# Redesigning a minibinder, substitution by substitution

Our target is the Activator of Hsp90 ATPase homologue 1/2-like C-terminal domain-containing protein from Burkholderiales.

Target sequence: MKDLSFDIDIAAPVARVWDCMLDPIAYRDWTRAFCEGSYYEGSWAEGSRMRFRDPDGNGMDAIVEQNRLHERLSLRLVDDLSQGRPNPDSPLTRSPAHEIYEFSATAGGGTRLAVHLKGWDDGFADMMAGLWPSALQRLKALAESIH

Starting binder sequence: SNYGALRLMLAAFLAGKIIEAMRRKGIKPRYREHFEGAPESIRKVMEKVIEAARTGDESLLEEIRRMAKEIMKDPRLFERLLRILKEVLREAKA

Computed backbone of the complex, before any changes:
Amino acid sequence: MKDLSFDIDIAAPVARVWDCMLDPIAYRDWTRAFCEGSYYEGSWAEGSRMRFRDPDGNGMDAIVEQNRLHERLSLRLVDDLSQGRPNPDSPLTRSPAHEIYEFSATAGGGTRLAVHLKGWDDGFADMMAGLWPSALQRLKALAESIH
Amino acid sequence: SNYGALRLMLAAFLAGKIIEAMRRKGIKPRYREHFEGAPESIRKVMEKVIEAARTGDESLLEEIRRMAKEIMKDPRLFERLLRILKEVLREAKA
């Protein structure tokens, strides 16, 4: 098992970066780095179950463990699905994985965003190390753009 | 993040790493021990991986990805495929 961290400096206020990260339309855009057509259903309220999906019915469910507005979002991964069917033999039943976002304001009104992946298998972690930087660059571009 | 879609990408990623290792170090008979008792669908994937390593034809990775996607319809079978890919990769890098 392996932990990974990624960070990025974004020239936009924390509230803007937070909103871009979670907005359903923006979410689909910046997560294209992982999967075209990626989306979610559910609530970001603390304790809620989030359902992350692709168009083929693949995905995972998570519990929102912490939601501290504009500061921290912590997800515990609890289930996965393969083409619409649950996976009872998932590694998540034995070793929960976490996906954690931390936001802080920087001098000059910008944002430092850190993403922490905890408890992920080594092969998956190695692959994710190549994908998260691209996803974060897309989020940065969205948050910094003028609408 | 969409964990399910990334599992298919992981299968393709591991297959690519196996191909790289086998081309550098050769294709050893004992690699087949990891999948000789596996279901036919998994054995076909692993034979395609060996074919890609033997020929150097990188276009076969897309075919491997399509085959793995069919296996994903059965999550337990797909988890078994992932374990076999990791086992073969570990041995090929040894």

Every structure and binding outcome here is a computational prediction, not a measurement.

## A5→I

We begin with A5→I in the binder's first helix, where alanine rests against the target's C35 and D54. The predicted effect on binding is detrimental.

The variant cannot be placed on the target with confidence, so we have no new contacts to inspect. Perhaps branched isoleucine needs more room than the site offers. The starting design remains our parent sequence, the one we build on.

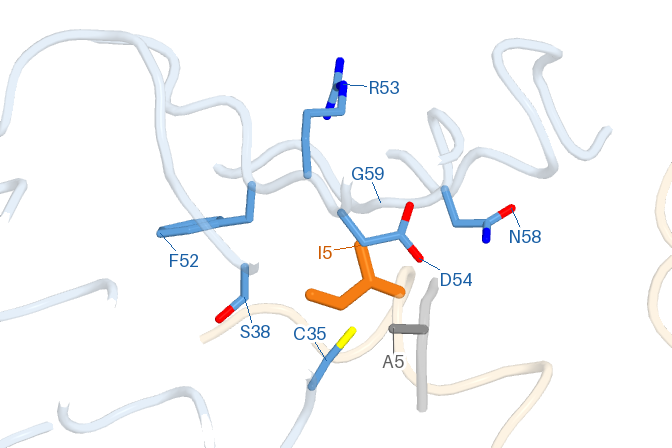
A5→I, with the old side chain in gray, the new one in orange, and target residues including C35 and D54 in blue. In every panel, a dashed line is a polar contact in that particular model; the text goes by what most predictions agree on, which may be fewer bonds.

## G4→N and F13→K

Next come two substitutions in helix 1, G4→N and F13→K. The glycine grazes target N58 and G59, while the phenylalanine lies against target D126 and M127. Introduced together, they compromise the predicted affinity.

No reliable bound arrangement emerges. Losing the aromatic ring could cost packing, or asparagine could crowd position 4, but we cannot separate the two effects.

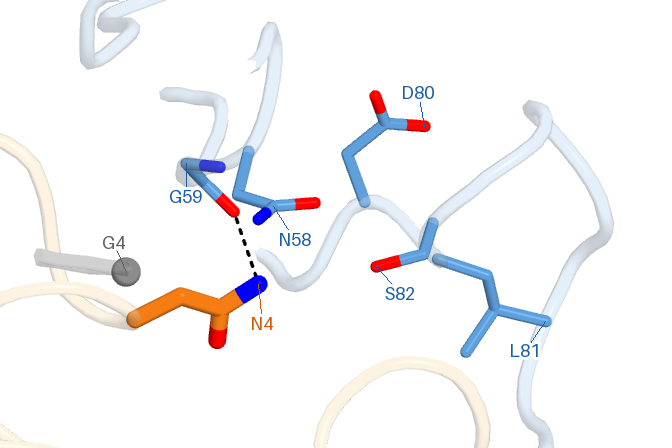
G4→N beside target N58, G59 and D80.

## G4→L

Now take G4→L alone, putting a hydrophobic side chain where glycine skims target N58 and G59. The model says this weakens the interface.

Again, the binder's placement is uncertain. Leucine usually suits a helix better than glycine does, so the result suggests a shortage of space.

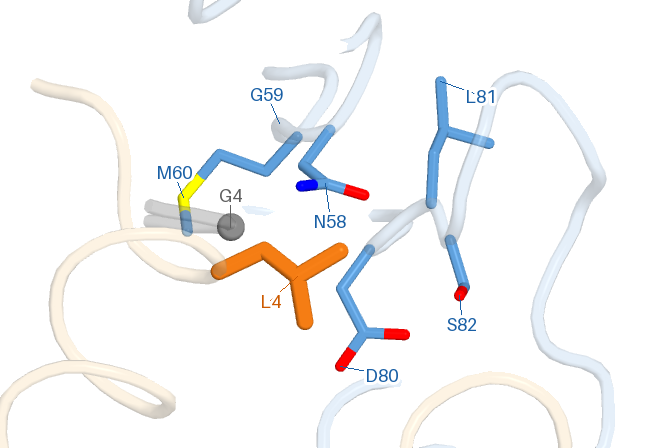
G4→L with target N58, G59, M60 and D80.

## L10→Y

Farther along helix 1, L10→Y replaces a leucine that sits against G123, F124 and M127 on a target helix. Applied to this binder, it yields a far tighter predicted complex.

Tyrosine keeps that packing and adds hydrogen bonds to target D121 and the backbone of F124. A ring with a polar tip seems well suited to a hydrophobic patch with a polar rim. Elsewhere, binder N2 gains contacts along target N58 to M60, although binder K69 loses its salt bridge to target D56 and some packing by binder L6 and F13 disappears. This variant becomes the parent sequence.

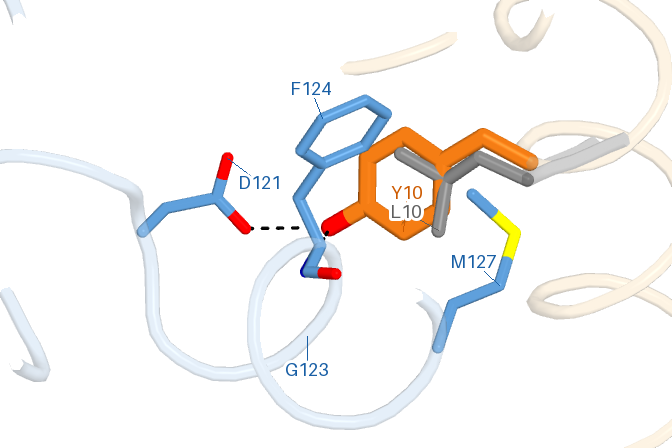
L10→Y among target D121, G123, F124 and M127.

## Y10→I and R76→A

Y10→I replaces the tyrosine we just examined, while R76→A removes a helix 5 arginine that touches target P88 and forms a salt bridge with target D89. The computed effect on binding is strongly detrimental.

There is no trustworthy complex to read. Isoleucine cannot make tyrosine's side-chain hydrogen bonds, and alanine cannot make a salt bridge, so either loss could matter. We keep both parent residues.

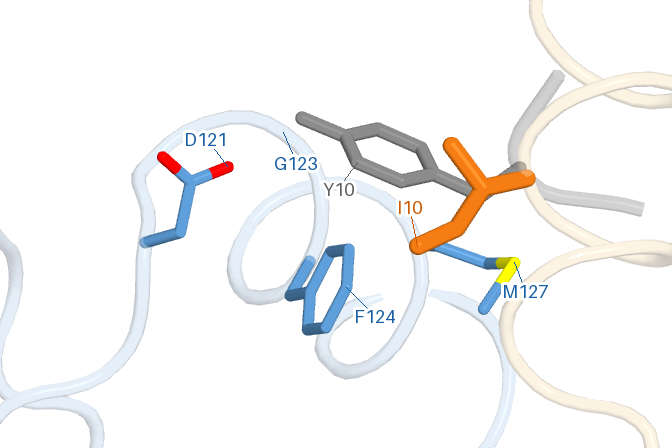
Y10→I with target D121, G123, F124 and M127.

## S1→H

At the binder's N-terminus, S1→H changes a serine whose backbone hydrogen-bonds to target E99. With histidine in place, the predicted affinity is conserved.

The backbone bond survives, and the ring meets target Y27, F34 and W132. Meanwhile, binder Y3 loses a hydrogen bond to W132, so gain and loss may cancel. The parent sequence keeps serine.

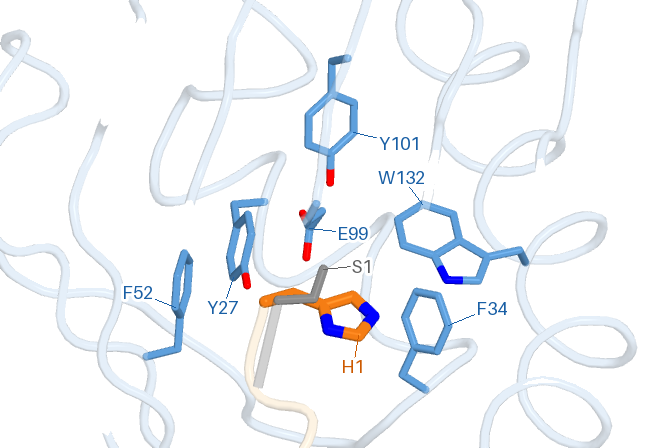
S1→H among target Y27, F34, E99 and W132.

## E79→L

In helix 5, E79→L removes a glutamate that hydrogen-bonds to target N87, touches target D89 and sits near the like charge of target D80. The model says the interface weakens.

Leucine only brushes this target loop, and the bond to N87 is gone. Binder N2 and Y3 also lose hydrogen bonds, despite gains elsewhere. Relieving charge repulsion apparently does not make up for placing a hydrophobic group among polar neighbors.

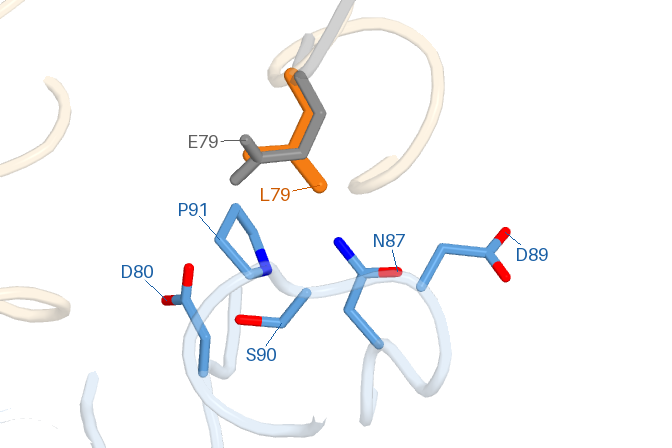
E79→L near target D80, N87, D89 and S90.

## A5→I alongside Y10

We return to A5→I, now in a parent sequence carrying Y10, with alanine still against target C35 and D54. The substitution is predicted to yield a far looser binder.

This time we can see the contacts. Isoleucine reaches target S38 and R53 as well, but binder N2 loses its hold on target N58, G59 and M60. The added bulk plausibly pushes the N-terminus away from that strand, so extra local contact comes at a neighbor's expense.

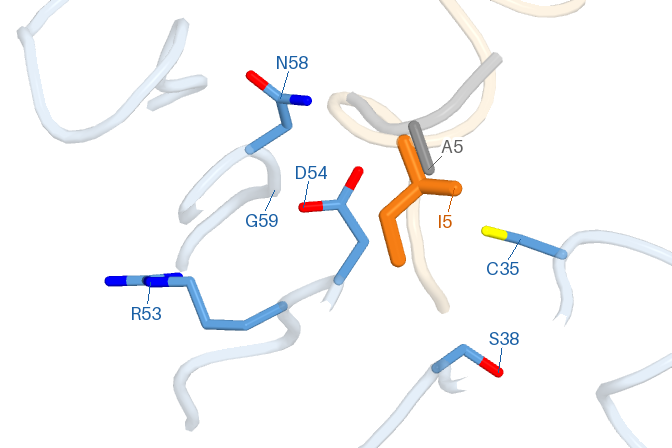
A5→I with target C35, S38, R53 and D54.

## G4→D and P75→F

Here G4→D is paired with P75→F. The glycine lightly touches target N58 to M60, and the proline, in helix 5, nestles against target S82, R85, P86 and N87. The predicted effect on binding is severely detrimental.

The model finds no convincing placement. Aspartate may crowd position 4 or repel nearby target D80, and phenylalanine may fit poorly against the loop. Neither can be singled out.

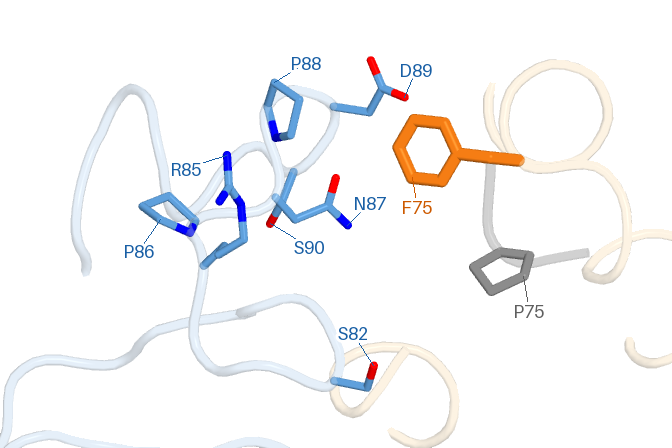
P75→F beside target S82, R85, P86 and N87.

## R7→T and K69→E

R7→T removes the helix 1 arginine that forms a salt bridge with target D80, and K69→E reverses a helix 4 charge that scarcely reaches target Q83. Introduced into the binder, the pair lowers the expected affinity.

Threonine touches target L92, but the salt bridge is lost, and the new glutamate sits near negatively charged target D56. Binder N2 also loses contacts. Both charge changes look unhelpful beside these acidic residues, though their shares are unknown.

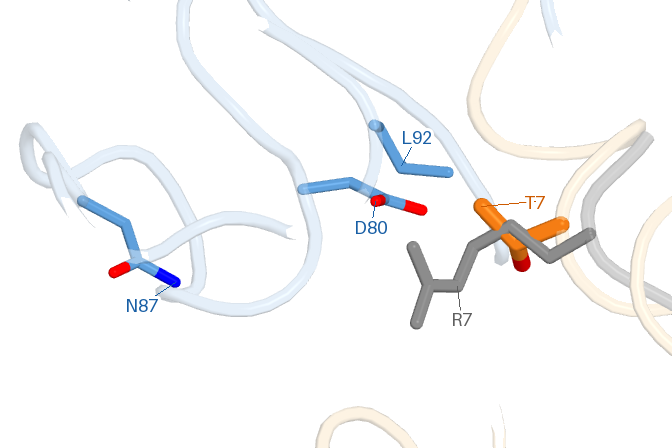
R7→T with target D80, N87 and L92.

## S1→Y

Back at the N-terminus, S1→Y replaces the serine that holds target E99 through its backbone. The model says this strengthens the interface.

Tyrosine preserves that bond, settles against target T31, F34 and S38, and hydrogen-bonds to S38. Remember that histidine also added packing, without a net benefit. Tyrosine's longer reach and its bond to S38 may make the difference, even with a few contacts lost elsewhere. We carry Y1 forward in the parent sequence.

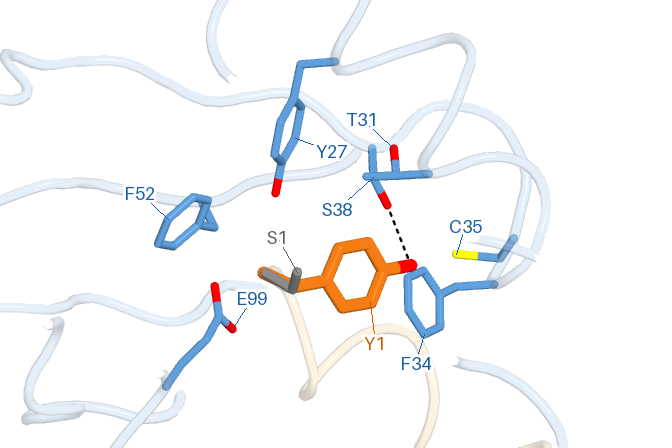
S1→Y among target T31, F34, S38 and E99.

## Y3→R

Y3→R changes a helix 1 tyrosine surrounded by target L77, W120, F124 and M128 and hydrogen-bonded to target E99. Applied to this binder, it yields a much looser predicted complex.

Arginine contacts target M60, W120 and F124 but gives up L77, M128 and E99. Binder Y1 also shifts and loses its bond to target S38. This largely hydrophobic pocket probably prefers a ring to a flexible, charged chain.

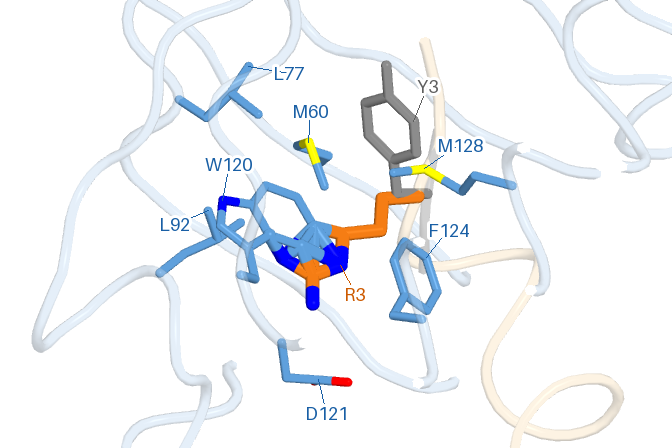
Y3→R among target M60, L77, W120, F124 and M128.

## Y3→Q and A5→V

Y3→Q changes the same pocket tyrosine, while A5→V enlarges an alanine that now just grazes target C35, D54 and N58. Their modelled effect on binding is strongly detrimental.

Glutamine retains only target W120 and F124. Valine presses against target F52, R53 and D54, and binder N2 again loses contacts. An underfilled pocket and crowding at position 5 would both fit what we have seen, but this variant isolates neither.

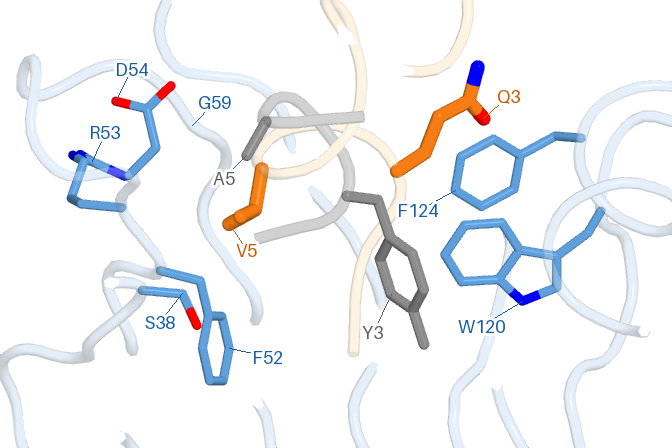
Y3→Q and A5→V with target F52, R53, D54, W120 and F124.

## A5→L

With A5→L, only that alanine near target C35, D54 and N58 changes. The resulting affinity is predicted to be badly compromised.

Leucine touches target C35, while binder N2 loses its bond to the backbone of target M60 and binder F13 parts from target D126. Leucine is comfortable in helices, so size is the likelier problem shared by the substitutions here. Alanine stays.

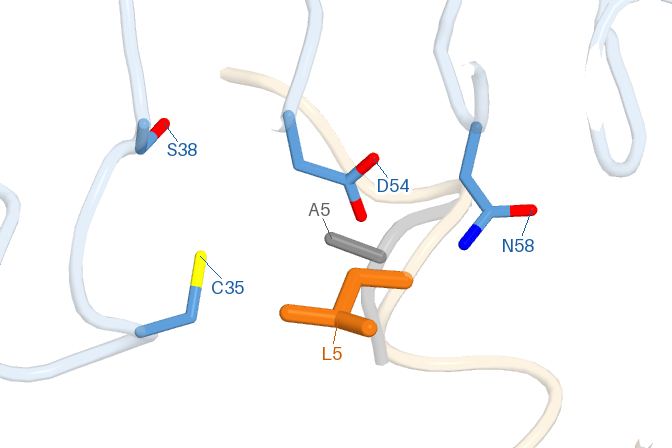
A5→L beside target C35, S38, D54 and N58.

## E79→R

E79→R reverses the charge of the helix 5 glutamate, which currently hydrogen-bonds to target N87 and touches target D89. According to the model, the interface strengthens.

Arginine lies against D89 without the bond to N87, so the contacts alone do not explain the gain. A positive charge may suit this acidic loop, offering an attraction that leucine could not. R79 joins the parent sequence.

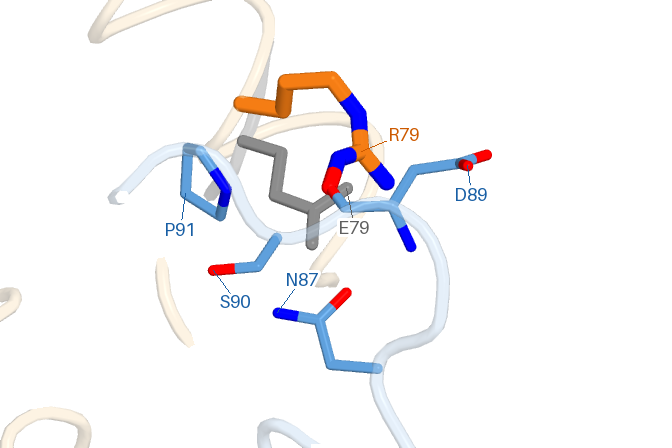
E79→R near target N87, D89, S90 and P91.

## M72→P and P75→E

M72→P in helix 4 comes with P75→E in helix 5. Both old residues make only glancing contact with target S82, and the proline also skims target N87. Together, the substitutions yield a binder predicted to be tighter.

Binder P72 makes a backbone hydrogen bond to target S82, and binder E75 hydrogen-bonds to target N87, as R79 now does too. Binder K73 and F78 gain packing against target Q83 and P91, respectively. Moving the proline may reseat this helix junction on the target loop, but the credit belongs to the pair. We keep both.

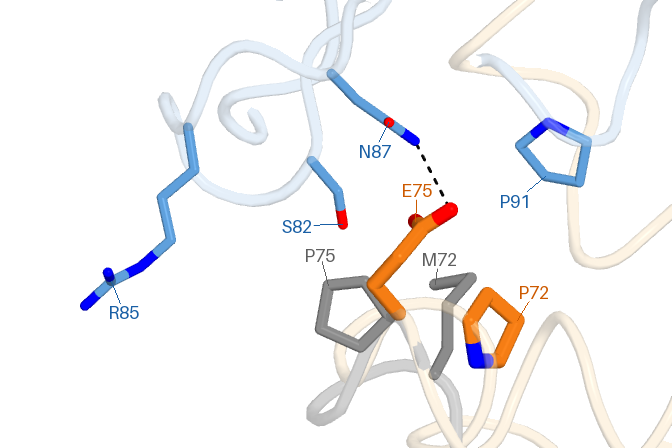
M72→P and P75→E with target S82, R85, N87 and P91.

## S1→Y, L10→Y, M72→P, P75→E and E79→R together

Our best design carries these five substitutions. It is predicted to bind far better than the starting design, with a confidently modelled interface.

Final sequence: YNYGALRLMYAAFLAGKIIEAMRRKGIKPRYREHFEGAPESIRKVMEKVIEAARTGDESLLEEIRRMAKEIPKDERLFRRLLRILKEVLREAKA

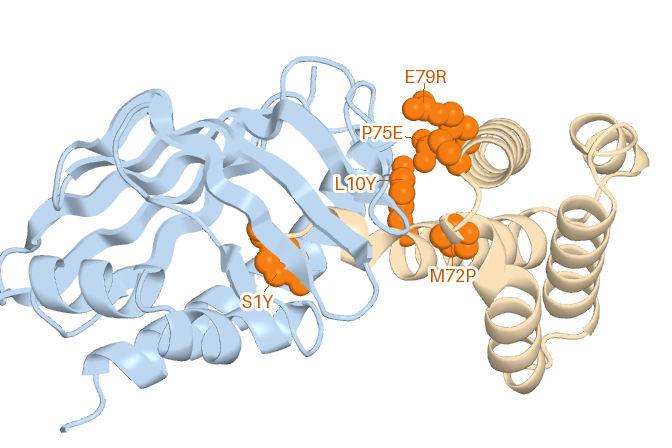
The whole final complex, with the target in pale blue, the binder in pale orange, and side chains that differ from the start as orange spheres.

So what does this target want? The predictions favor tyrosines at binder positions 1, 3 and 10, each combining ring packing with hydrogen bonding, to target S38, E99 and D121 respectively. Position 10 brings the largest gain. Binder L6, M9 and F13 complete the hydrophobic face around target M127, while binder N2 holds the strand at target G59.

Around that core, the favored design is more polar. Binder R7 and K86 pair with target D80 and D121, and binder P72, E75 and R79 engage the target stretch from S82 to P91.

The predictions argue against enlarging binder G4 or A5, replacing the ring at position 3, or putting leucine at position 79. Paired substitutions also suggest, less firmly, keeping the binder's positive charges near the target's acidic residues.